The target is an ACT domain-containing protein from an Acidobacteriota bacterium. Its binding site combines an exposed strand near the N-terminus with a largely hydrophobic helical face near the C-terminus.

Target sequence: MPIRLYMPETRYAVASVPLEFYAEVAIRLQAIEGFVSMTRDKEEVTVILAEEDWNSISDAFPGSEAQTHRRMIRFDTVLDFSVVGFISEISRALADADISILSISTYKTDAVLVHESRFDDAVNAVKRALITLNFTHLAQH

The starting design is a 66-residue minibinder: GNPNVEDFTAHFTDEDLNRYVVDVRFDARRREVVEARVRDARPHRRRPGEPPTNYWEQRIERRPRQ

Computed backbone of the complex, before any changes:
């Protein structure tokens, strides 16, 4: 039962963009090749993307705020992790290590962002939690 | 032996393509590794300019009983 983590060296930004720029942000994001997440609600447009990609567009959006220096841990290949408790175990391990996360989900994958200063500790906590989960599931079968 | 302990072999490939085979005894009730021994380690020396893979992989299999 293989488990695969993807941990790119890319730094990510999490930006809050004023709602008035929604249409322009959406247009500019179309040109970005890498990971992009855009979420709009009543308060803001949140954009998650490579830090260098954010820097390339941020001047167009006065009043934006961003948290930077984030690193990604993506659960790239997961056995049967539609299993109840997967994200709970990961989140508990990171919380026990006192590591703040931002959780990202796509249809097929989950990832977390952590500050780069906590990345090594976060990776170790995640690896340990996944190992325990994998052994636990195999021991039951 | 302890009925809650099971034997596994774990294969790791780290971000630098180092490969490890580890024999593991796992206590399923306590959810912890109680013994681990590296059976084999195959280091990979990166060539100049070769980037890391950015991947960590684990594969686990039940070890046959002797």
């Amino acid at each position: 039962m293989p488990i695969r983590l993807y941990m790119p060296e890319t730094r990510y930004a999490v930006a809050s963009v004023p709602l008035e720029f929604y249409a322009e942000v959406a247009i500019r994001l179309q040109a970005i090749e890498g990971f992009v997440s855009m979420t709009r609600d009543k308060e803001e447009v949140t954009v998650i993307l490579a830090e260098e990609d954010w820097n390339s567009i941020s001047d167009a959006f006065p009043g934006s705020e961003a948290q930077t220096h984030r690193r990604m841990i993506r659960f790239d290949t997961v056995l049967d992790f539609s299993v109840v408790g997967f994200i709970s175990e990961i989140s508990r391990a990171l919380a026990d290590a006192d590591i703040s996360i931002l959780s990202i989900s796509t249809y097929k994958t989950d990832a977390v962002l952590v500050h780069e200063s906590r990345f090594d500790d976060a990776v170790n906590a995640v690896k340990r939690a996944l190992i325990t989960l994998n052994f636990t599931h195999l021991a039951q079968h | 032996g302890n009925p809650n302990v099971e034997d596994f072999t774990a294969h790791f490939t780290d971000e630098d393509l180092n490969r490890y085979v580890v024999d593991v005894r796992f206590d399923a009730r306590r959810r912890e590794v109680v013994e681990a021994r590296v059976r084999d380690a195959r280091p990979h020396r990166r060539r100049p300019g070769e980037p890391p893979t950015n991947y960590w992989e684990q594969r686990i299999e039940r070890r046959p009983r002797q």

All structures and binding effects here are predictions rather than measurements, and they may be mistaken.

## Variant 1

Problem: What does Arg62Met, in the binder's fourth strand, do to the starting design?

Solution: Predicted binding is far weaker. Arg62 hydrogen-bonds to the backbone of target Leu138, which a methionine side chain cannot do. The variant cannot be placed reliably, and that bond alone may not explain so large a drop. The starting design remains the running best.

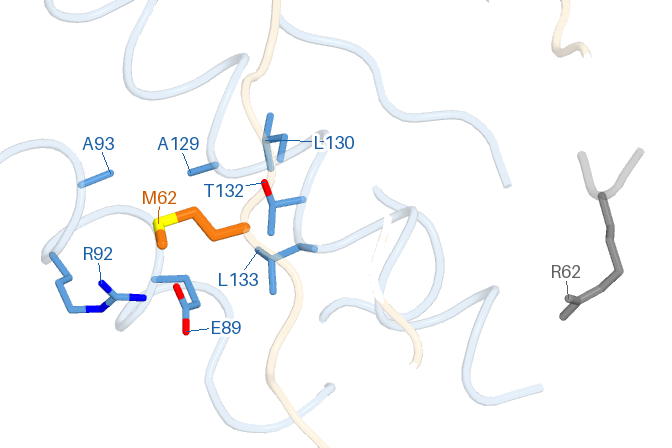
Arg62Met laid onto the earlier pose near target Glu89, Arg92 and Leu133, with the old side chain gray, the new one orange and target residues blue. Dashes in these pictures mark polar contacts in a single prediction; the discussion ignores those that don't recur across predictions.

## Variant 2

Problem: How does Glu15Trp, in a binder loop, fare?

Solution: It ranks lower and is dropped. Glu15 lies against target Met7 and forms a salt bridge with target Lys127. Tryptophan's position is uncertain, but giving up that charge pairing is a plausible cost.

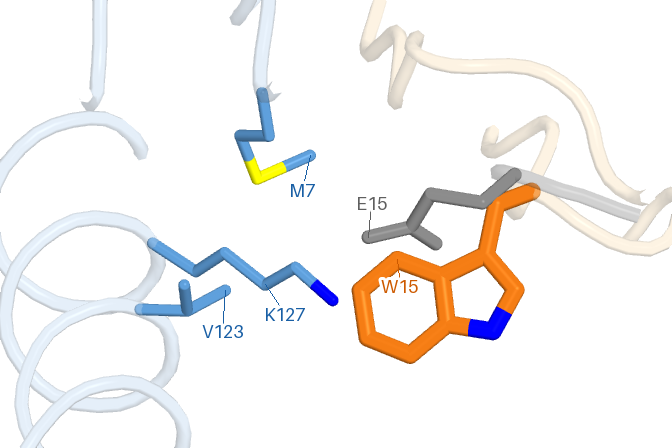
Glu15Trp with target Met7, Val123 and Lys127.

## Variant 3

Problem: What follows from Gln58Val in the binder's fourth strand?

Solution: The variant is predicted to bind more tightly and becomes the running best. Position 58 keeps its backbone hydrogen bond with target Ile3, while its side chain shifts from target Ile131 to Ile3 itself. A nonpolar residue probably suits these greasy surroundings better than an amide. The gain comes despite binder Arg31 now lying near the like-charged target Arg92.

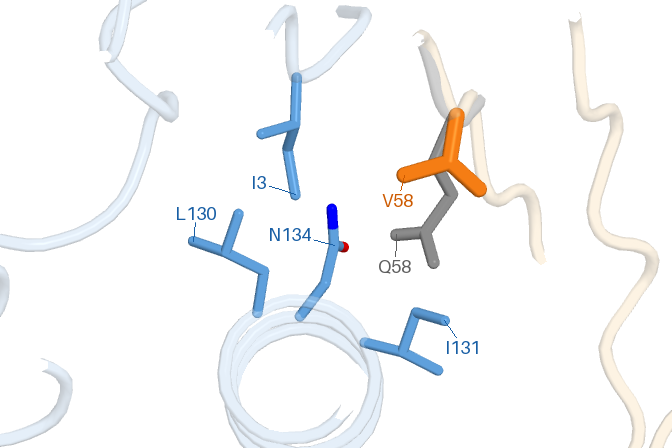
Gln58Val with target Ile3, Leu130, Ile131 and Asn134.

## Variant 4

Problem: How does the binder respond to Glu6Val/Glu15Arg/Phe26Leu/Arg31Gln?

Solution: It is far inferior by the score, so the running best stands. Arg15 trades the salt bridge to target Lys127 for one to Glu9, but approaches the target's positive Arg71. Leu26 keeps target Phe135 and loses Thr136, and binder Val33 slips off Phe135. Val6 still touches target Ala139, while Gln31 meets target Thr132 and hydrogen-bonds to Thr136. No single substitution can be blamed.

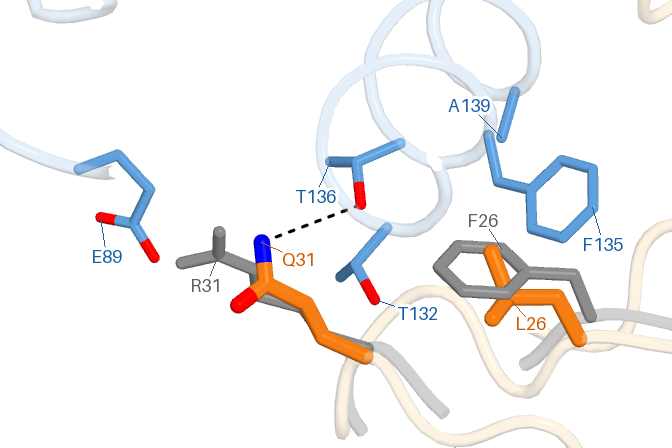
Arg31Gln and Phe26Leu with target Glu89, Thr132, Phe135 and Thr136.

## Variant 5

Problem: What happens with a longer side chain at binder position 58, Val58Met?

Solution: Predicted binding is about the same. Methionine preserves the backbone bond and packing with target Ile3 and also reaches Leu130, Ile131 and Asn134. The cost of ordering a flexible chain may offset the wider contact. Val58 stays.

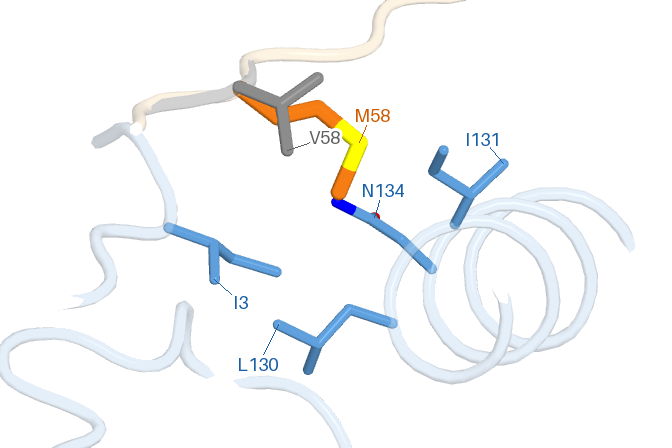
Val58Met with target Ile3, Leu130, Ile131 and Asn134.

## Variant 6

Problem: What is the effect of Trp56Ile in the binder's fourth strand?

Solution: It is predicted to diminish binding sharply and is discarded. Trp56 pairs its backbone with target Leu5 and rests against Leu5, Lys127 and Ile131, bridging the target's strand and helix. Isoleucine is probably too small to span them, though the variant has no dependable pose to confirm this.

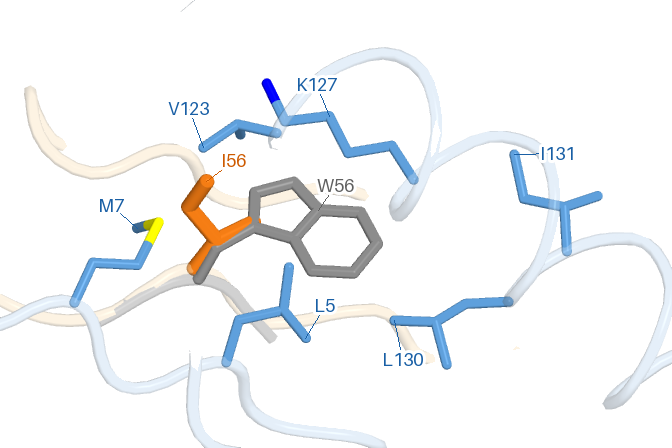
Trp56Ile with target Leu5, Lys127, Leu130 and Ile131.

## Variant 7

Problem: Where does Phe26Gln/Tyr55Phe/Trp56Tyr/Val58Leu rank?

Solution: It ranks far lower, and the running best is unchanged. Binder position 26 loses the ring that lay on target Phe135 and Thr136, and the ring at 56 shrinks. Position 55, beside target Arg4 and Tyr6, loses a hydroxyl, while 58 stays nonpolar. Reduced aromatic packing may be responsible, but the new arrangement is unresolved.

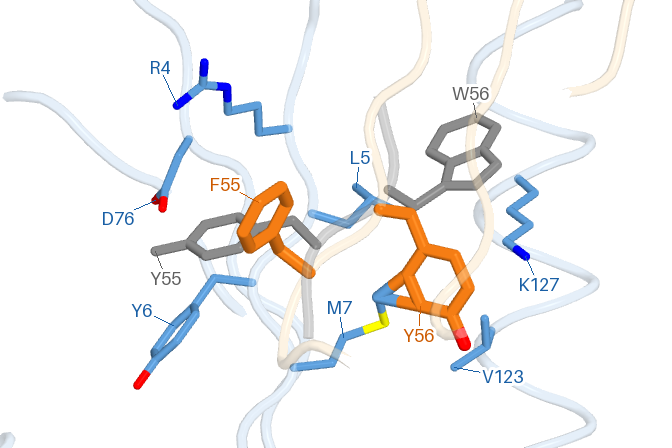
Trp56Tyr and Tyr55Phe with target Arg4, Leu5, Tyr6 and Lys127.

## Variant 8

Problem: What comes of Glu6Asp/Glu15Asp/Phe26Ile/Glu57Asp?

Solution: The variant is predicted to bind much more weakly and is set aside. Aspartate keeps glutamate's charge with less reach, which could strain the salt bridges from binder positions 15 and 57 to target Lys127 and Arg4. Position 6 also shortens, and 26 loses its ring. Without a trustworthy model of the complex, these remain conjectures.

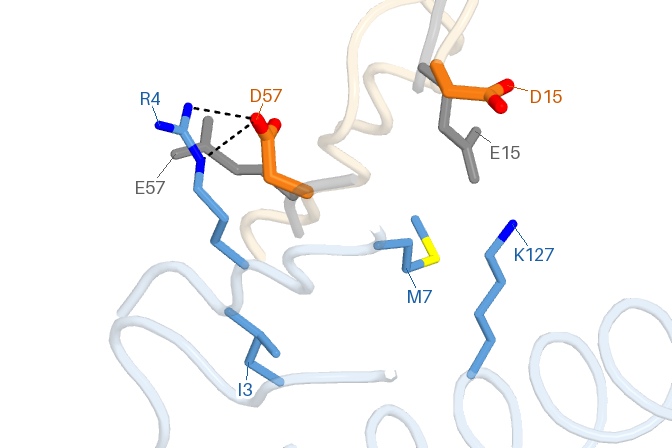
Glu57Asp and Glu15Asp with target Arg4, Met7 and Lys127.

## Variant 9

Problem: How does Glu6Met, in the binder's first strand, compare with the running best?

Solution: It ranks about level, and Glu6 is retained. Either side chain touches target Ala139, so charge seems unimportant here. Binder Glu57 loses its salt bridge to target Arg4, and binder Arg62 its bond to target Leu138, suggesting that neither link is decisive in itself.

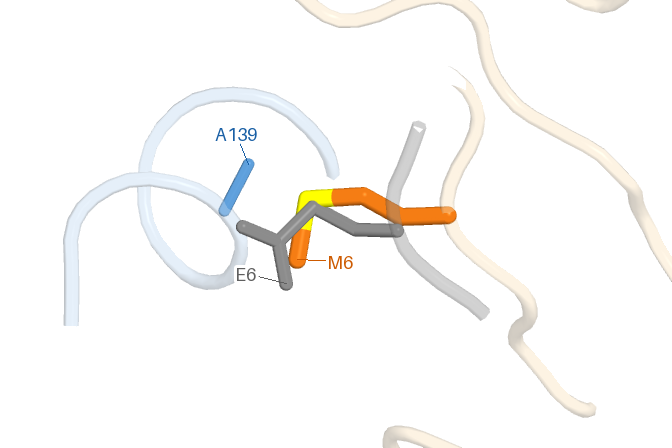
Glu6Met with target Ala139.

## Variant 10

Problem: What does Phe26Leu, in the binder's second strand, do alone?

Solution: Predicted binding is weaker, so Phe26 stays. Phenylalanine covers target Phe135 and Thr136, whereas leucine reaches only Phe135. Binder Arg31 moves away from target Arg92, but any relief is insufficient. The flat ring appears to fit this helical surface in a way that hydrophobicity alone cannot replace.

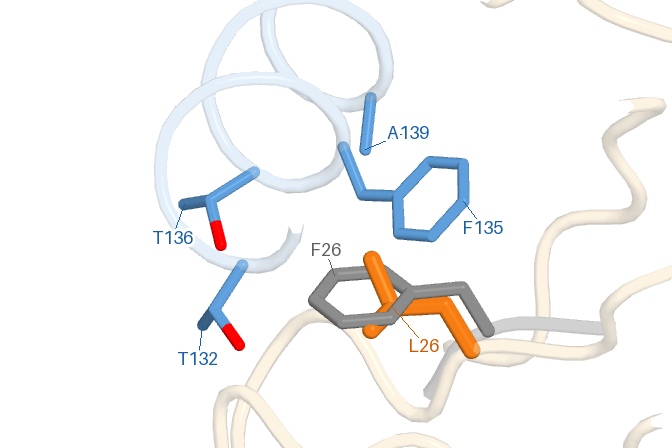
Phe26Leu with target Thr132, Phe135, Thr136 and Ala139.

## Variant 11

Problem: How does Phe8Val/Glu15Val/Arg31Asn/Asn54Gly fare?

Solution: It is far inferior by the score and goes no further. Binder Phe8 had covered target Phe135, Leu138 and Ala139, a broad patch for valine to fill. Val15 cannot form a salt bridge, Asn31 removes a charge near target Arg92, and Gly54 may loosen the loop beside target Met7. The pose is uncertain, and the effects cannot be separated.

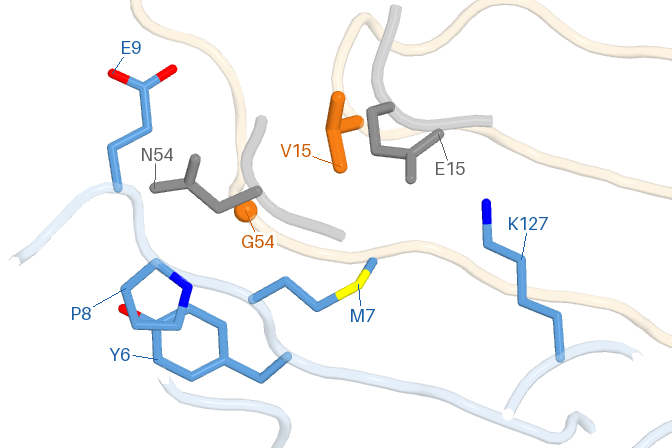
Asn54Gly and Glu15Val with target Tyr6, Met7, Pro8 and Lys127.

## Variant 12

Problem: What is the result of Phe26Leu/Asn54Arg/Trp56Tyr/Ile60Val?

Solution: The variant ranks lower and is not kept. Arg54 and Val60 preserve their predecessors' contacts, but Tyr56 no longer reaches target Ile131 and Leu26 misses target Thr136. Binder Glu6 and Phe8 leave target Ala139, and binder Val33 leaves Phe135, although Val58 gains target Leu130. Thinner packing on the helical face is a likely cause, and Phe26Leu is already unfavorable alone.

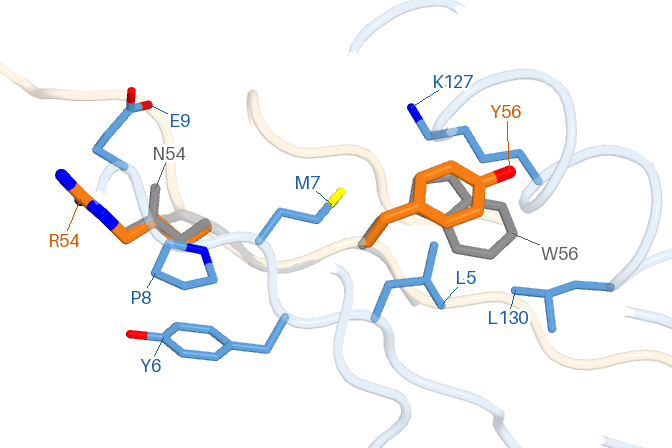
Trp56Tyr and Asn54Arg with target Leu5, Tyr6, Met7 and Lys127.

## Variant 13

Problem: What does Phe12Lys/Phe26Asp/Ala28Ile/Glu57Leu do?

Solution: It is predicted to diminish binding greatly and is dropped. Charges replace the binder rings that sat on target Ile131 and Phe135, and burying them would probably be costly. Leu57 cannot pair electrostatically with target Arg4, and Ile28 adds bulk where alanine only grazed target Ala139. No convincing placement emerges to test these explanations.

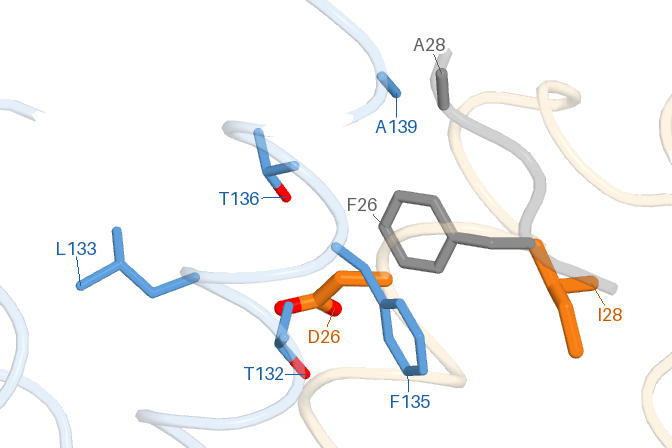
Phe26Asp and Ala28Ile laid onto the earlier pose, with target Thr132, Phe135, Thr136 and Ala139.

## Variant 14

Problem: What happens with Asn54Pro, in the loop before the binder's fourth strand?

Solution: Predicted binding is stronger, making this the running best. Proline keeps the backbone hydrogen bond with target Met7 and the contact with Tyr6, but gives up packing against Met7 and Pro8. Elsewhere, binder Arg31 gains a hydrogen bond to target Thr136. Since local packing shrinks, the benefit may come from proline holding the loop in a shape suited to strand pairing.

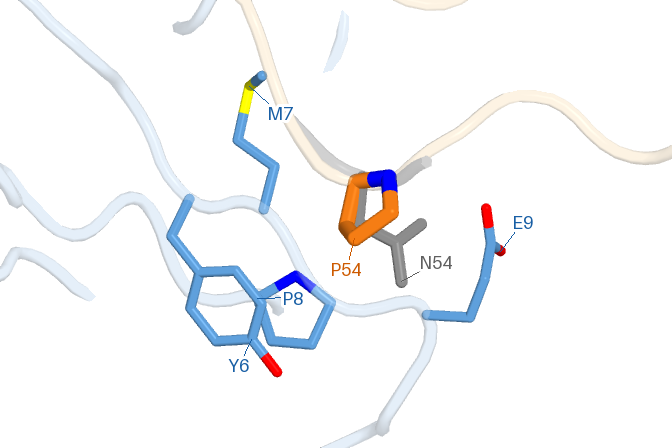
Asn54Pro with target Tyr6, Met7, Pro8 and Glu9.

## Variant 15

Problem: How does Val24Ile/Phe26Leu/Glu57Lys/Val58Ile compare?

Solution: It is predicted to bind far more weakly, leaving the running best in place. Ile24 and Leu26 touch target Phe135, but position 26 and binder Arg31 both lose Thr136. Lys57 sets a positive charge against target Arg4, and binder positions 57 and 59 leave target Pro2. Ile58 shifts its packing from target Ile3 to Ile131, which binder Trp56 no longer reaches. Several small losses may add up.

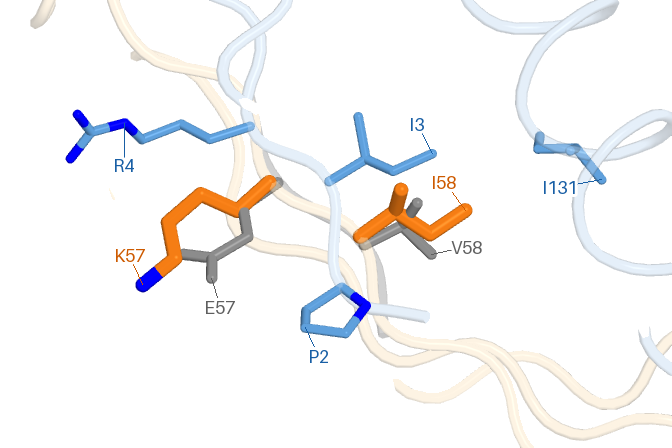
Val58Ile and Glu57Lys with target Pro2, Ile3, Arg4 and Ile131.

## Variant 16

Problem: What follows from Glu6Asp/Phe12Leu/Arg31Gly/Ile60Phe?

Solution: The variant is inferior by the score and is not adopted. Phe60 adds target Ile3 and Ile131 to isoleucine's contacts with Asn134, Phe135 and Leu138, and Asp6 keeps target Ala139. However, Leu12 loses its hold on target Ile131, while Gly31 forfeits the bond to target Thr136 and scarcely brushes Thr132. Those losses may outweigh the added packing.

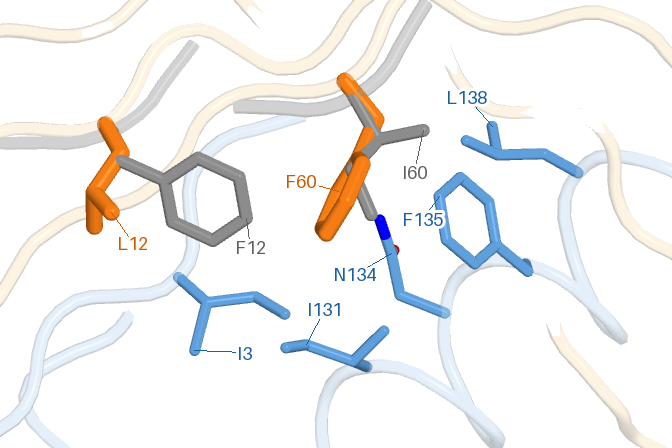
Ile60Phe and Phe12Leu with target Ile3, Ile131, Phe135 and Leu138.

## Variant 17

Problem: What is the effect of Phe8Tyr/Val24Ala/Val58Met/Arg59Glu?

Solution: The combination is predicted to boost binding and becomes the running best. Tyr8 holds target Phe135 and Leu138 but leaves Ala139, and Ala24 still touches Phe135. Met58 extends from target Ile3 to Leu130, Ile131 and Asn134. Glu59 keeps target Pro2 and adds packing and a hydrogen bond to the backbone of Met1. That attachment could help, but no substitution can take the credit, and Val58Met alone was neutral earlier.

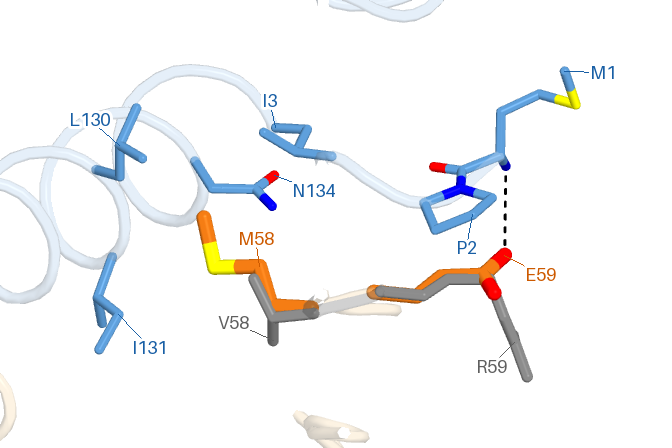
Val58Met and Arg59Glu with target Met1, Pro2, Ile3 and Ile131.

## Variant 18

Problem: Where does Tyr8Phe/Phe26Trp/Glu32Arg/Met58Glu rank?

Solution: It ranks far lower, so the running best holds. Glu58 keeps its backbone bond but stops packing against target Ile3 and Leu130, bringing a charge into nonpolar surroundings. Trp26 retains target Phe135 and swaps Thr136 for Thr132, which binder Arg31 loses. Phe8 regains target Ala139, and position 32 has no lasting target contact either way. Glu58 and Trp26 are plausible but unproven causes.

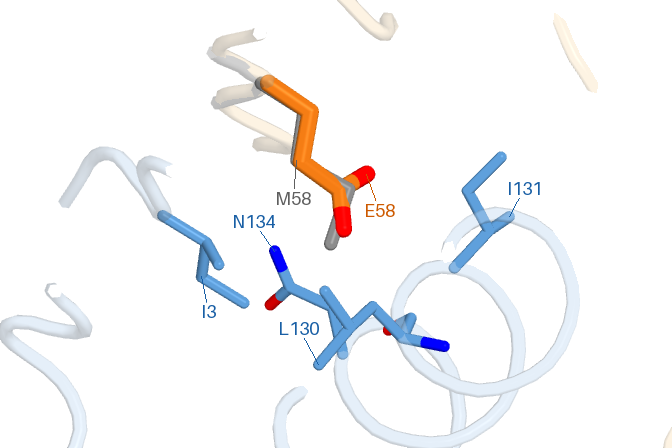
Met58Glu with target Ile3, Leu130, Ile131 and Asn134.

## Variant 19

Problem: How does the binder respond to Phe26Val?

Solution: Predicted binding is much weaker, and Phe26 is kept. Valine touches target Phe135 but not Thr136. Binder Ala24 also loses Phe135, and binder Arg62 its bond to target Leu138. As with leucine, the smaller side chain seems to leave the helix poorly covered, here unsettling other contacts too.

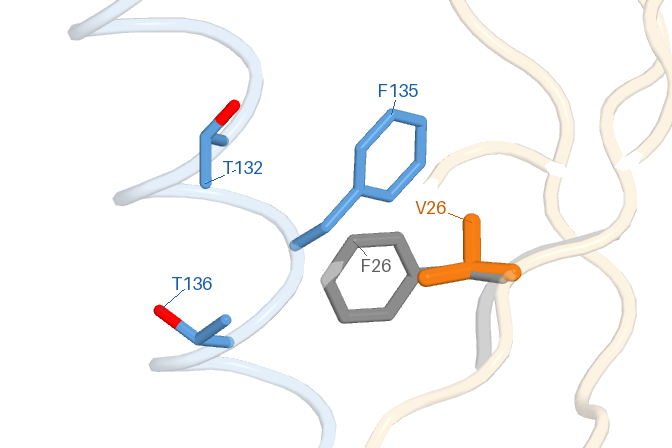
Phe26Val with target Thr132, Phe135 and Thr136.

## What the target favors

The overall best is variant 17, which ranks far above the start and has a confidently predicted interface. Relative to the start, it carries Phe8Tyr/Val24Ala/Asn54Pro/Gln58Met/Arg59Glu.

Final sequence: GNPNVEDYTAHFTDEDLNRYVVDARFDARRREVVEARVRDARPHRRRPGEPPTPYWEMEIERRPRQ

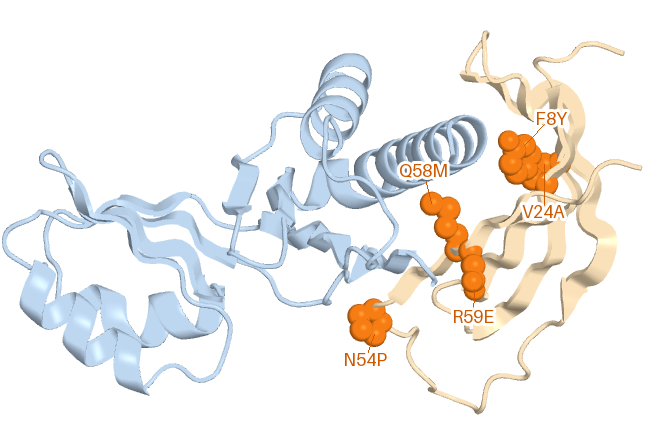
The final complex, with the target pale blue, the binder pale orange and side chains that differ from the start as orange spheres.

The predictions favor a binder strand that pairs with the target's exposed edge, with backbone bonds from binder positions 54, 56 and 58 to target Met7, Leu5 and Ile3. They favor proline at 54, tryptophan's broad ring at 56, and nonpolar valine or methionine at 58.

On the helical face, the preferred designs surround target Phe135 with binder Phe26, an aromatic residue at 8, and aliphatic residues at 24, 33 and 60, while binder Phe12 covers target Ile131. Around the rim, they retain binder Glu15 opposite target Lys127, Glu57 opposite Arg4, Arg31 near Glu89 and Thr136, and Arg62 near Leu138. Binder Glu59 beside target Met1 is supported only as part of a combination.

The predictions argue most clearly against shrinking binder Phe26 or Trp56 and against replacing Glu15 or Arg62 with the uncharged residues tried alone. Charges on the hydrophobic face also look unfavorable, though that evidence comes from combined substitutions. Extra contacts alone do not ensure stronger predicted binding.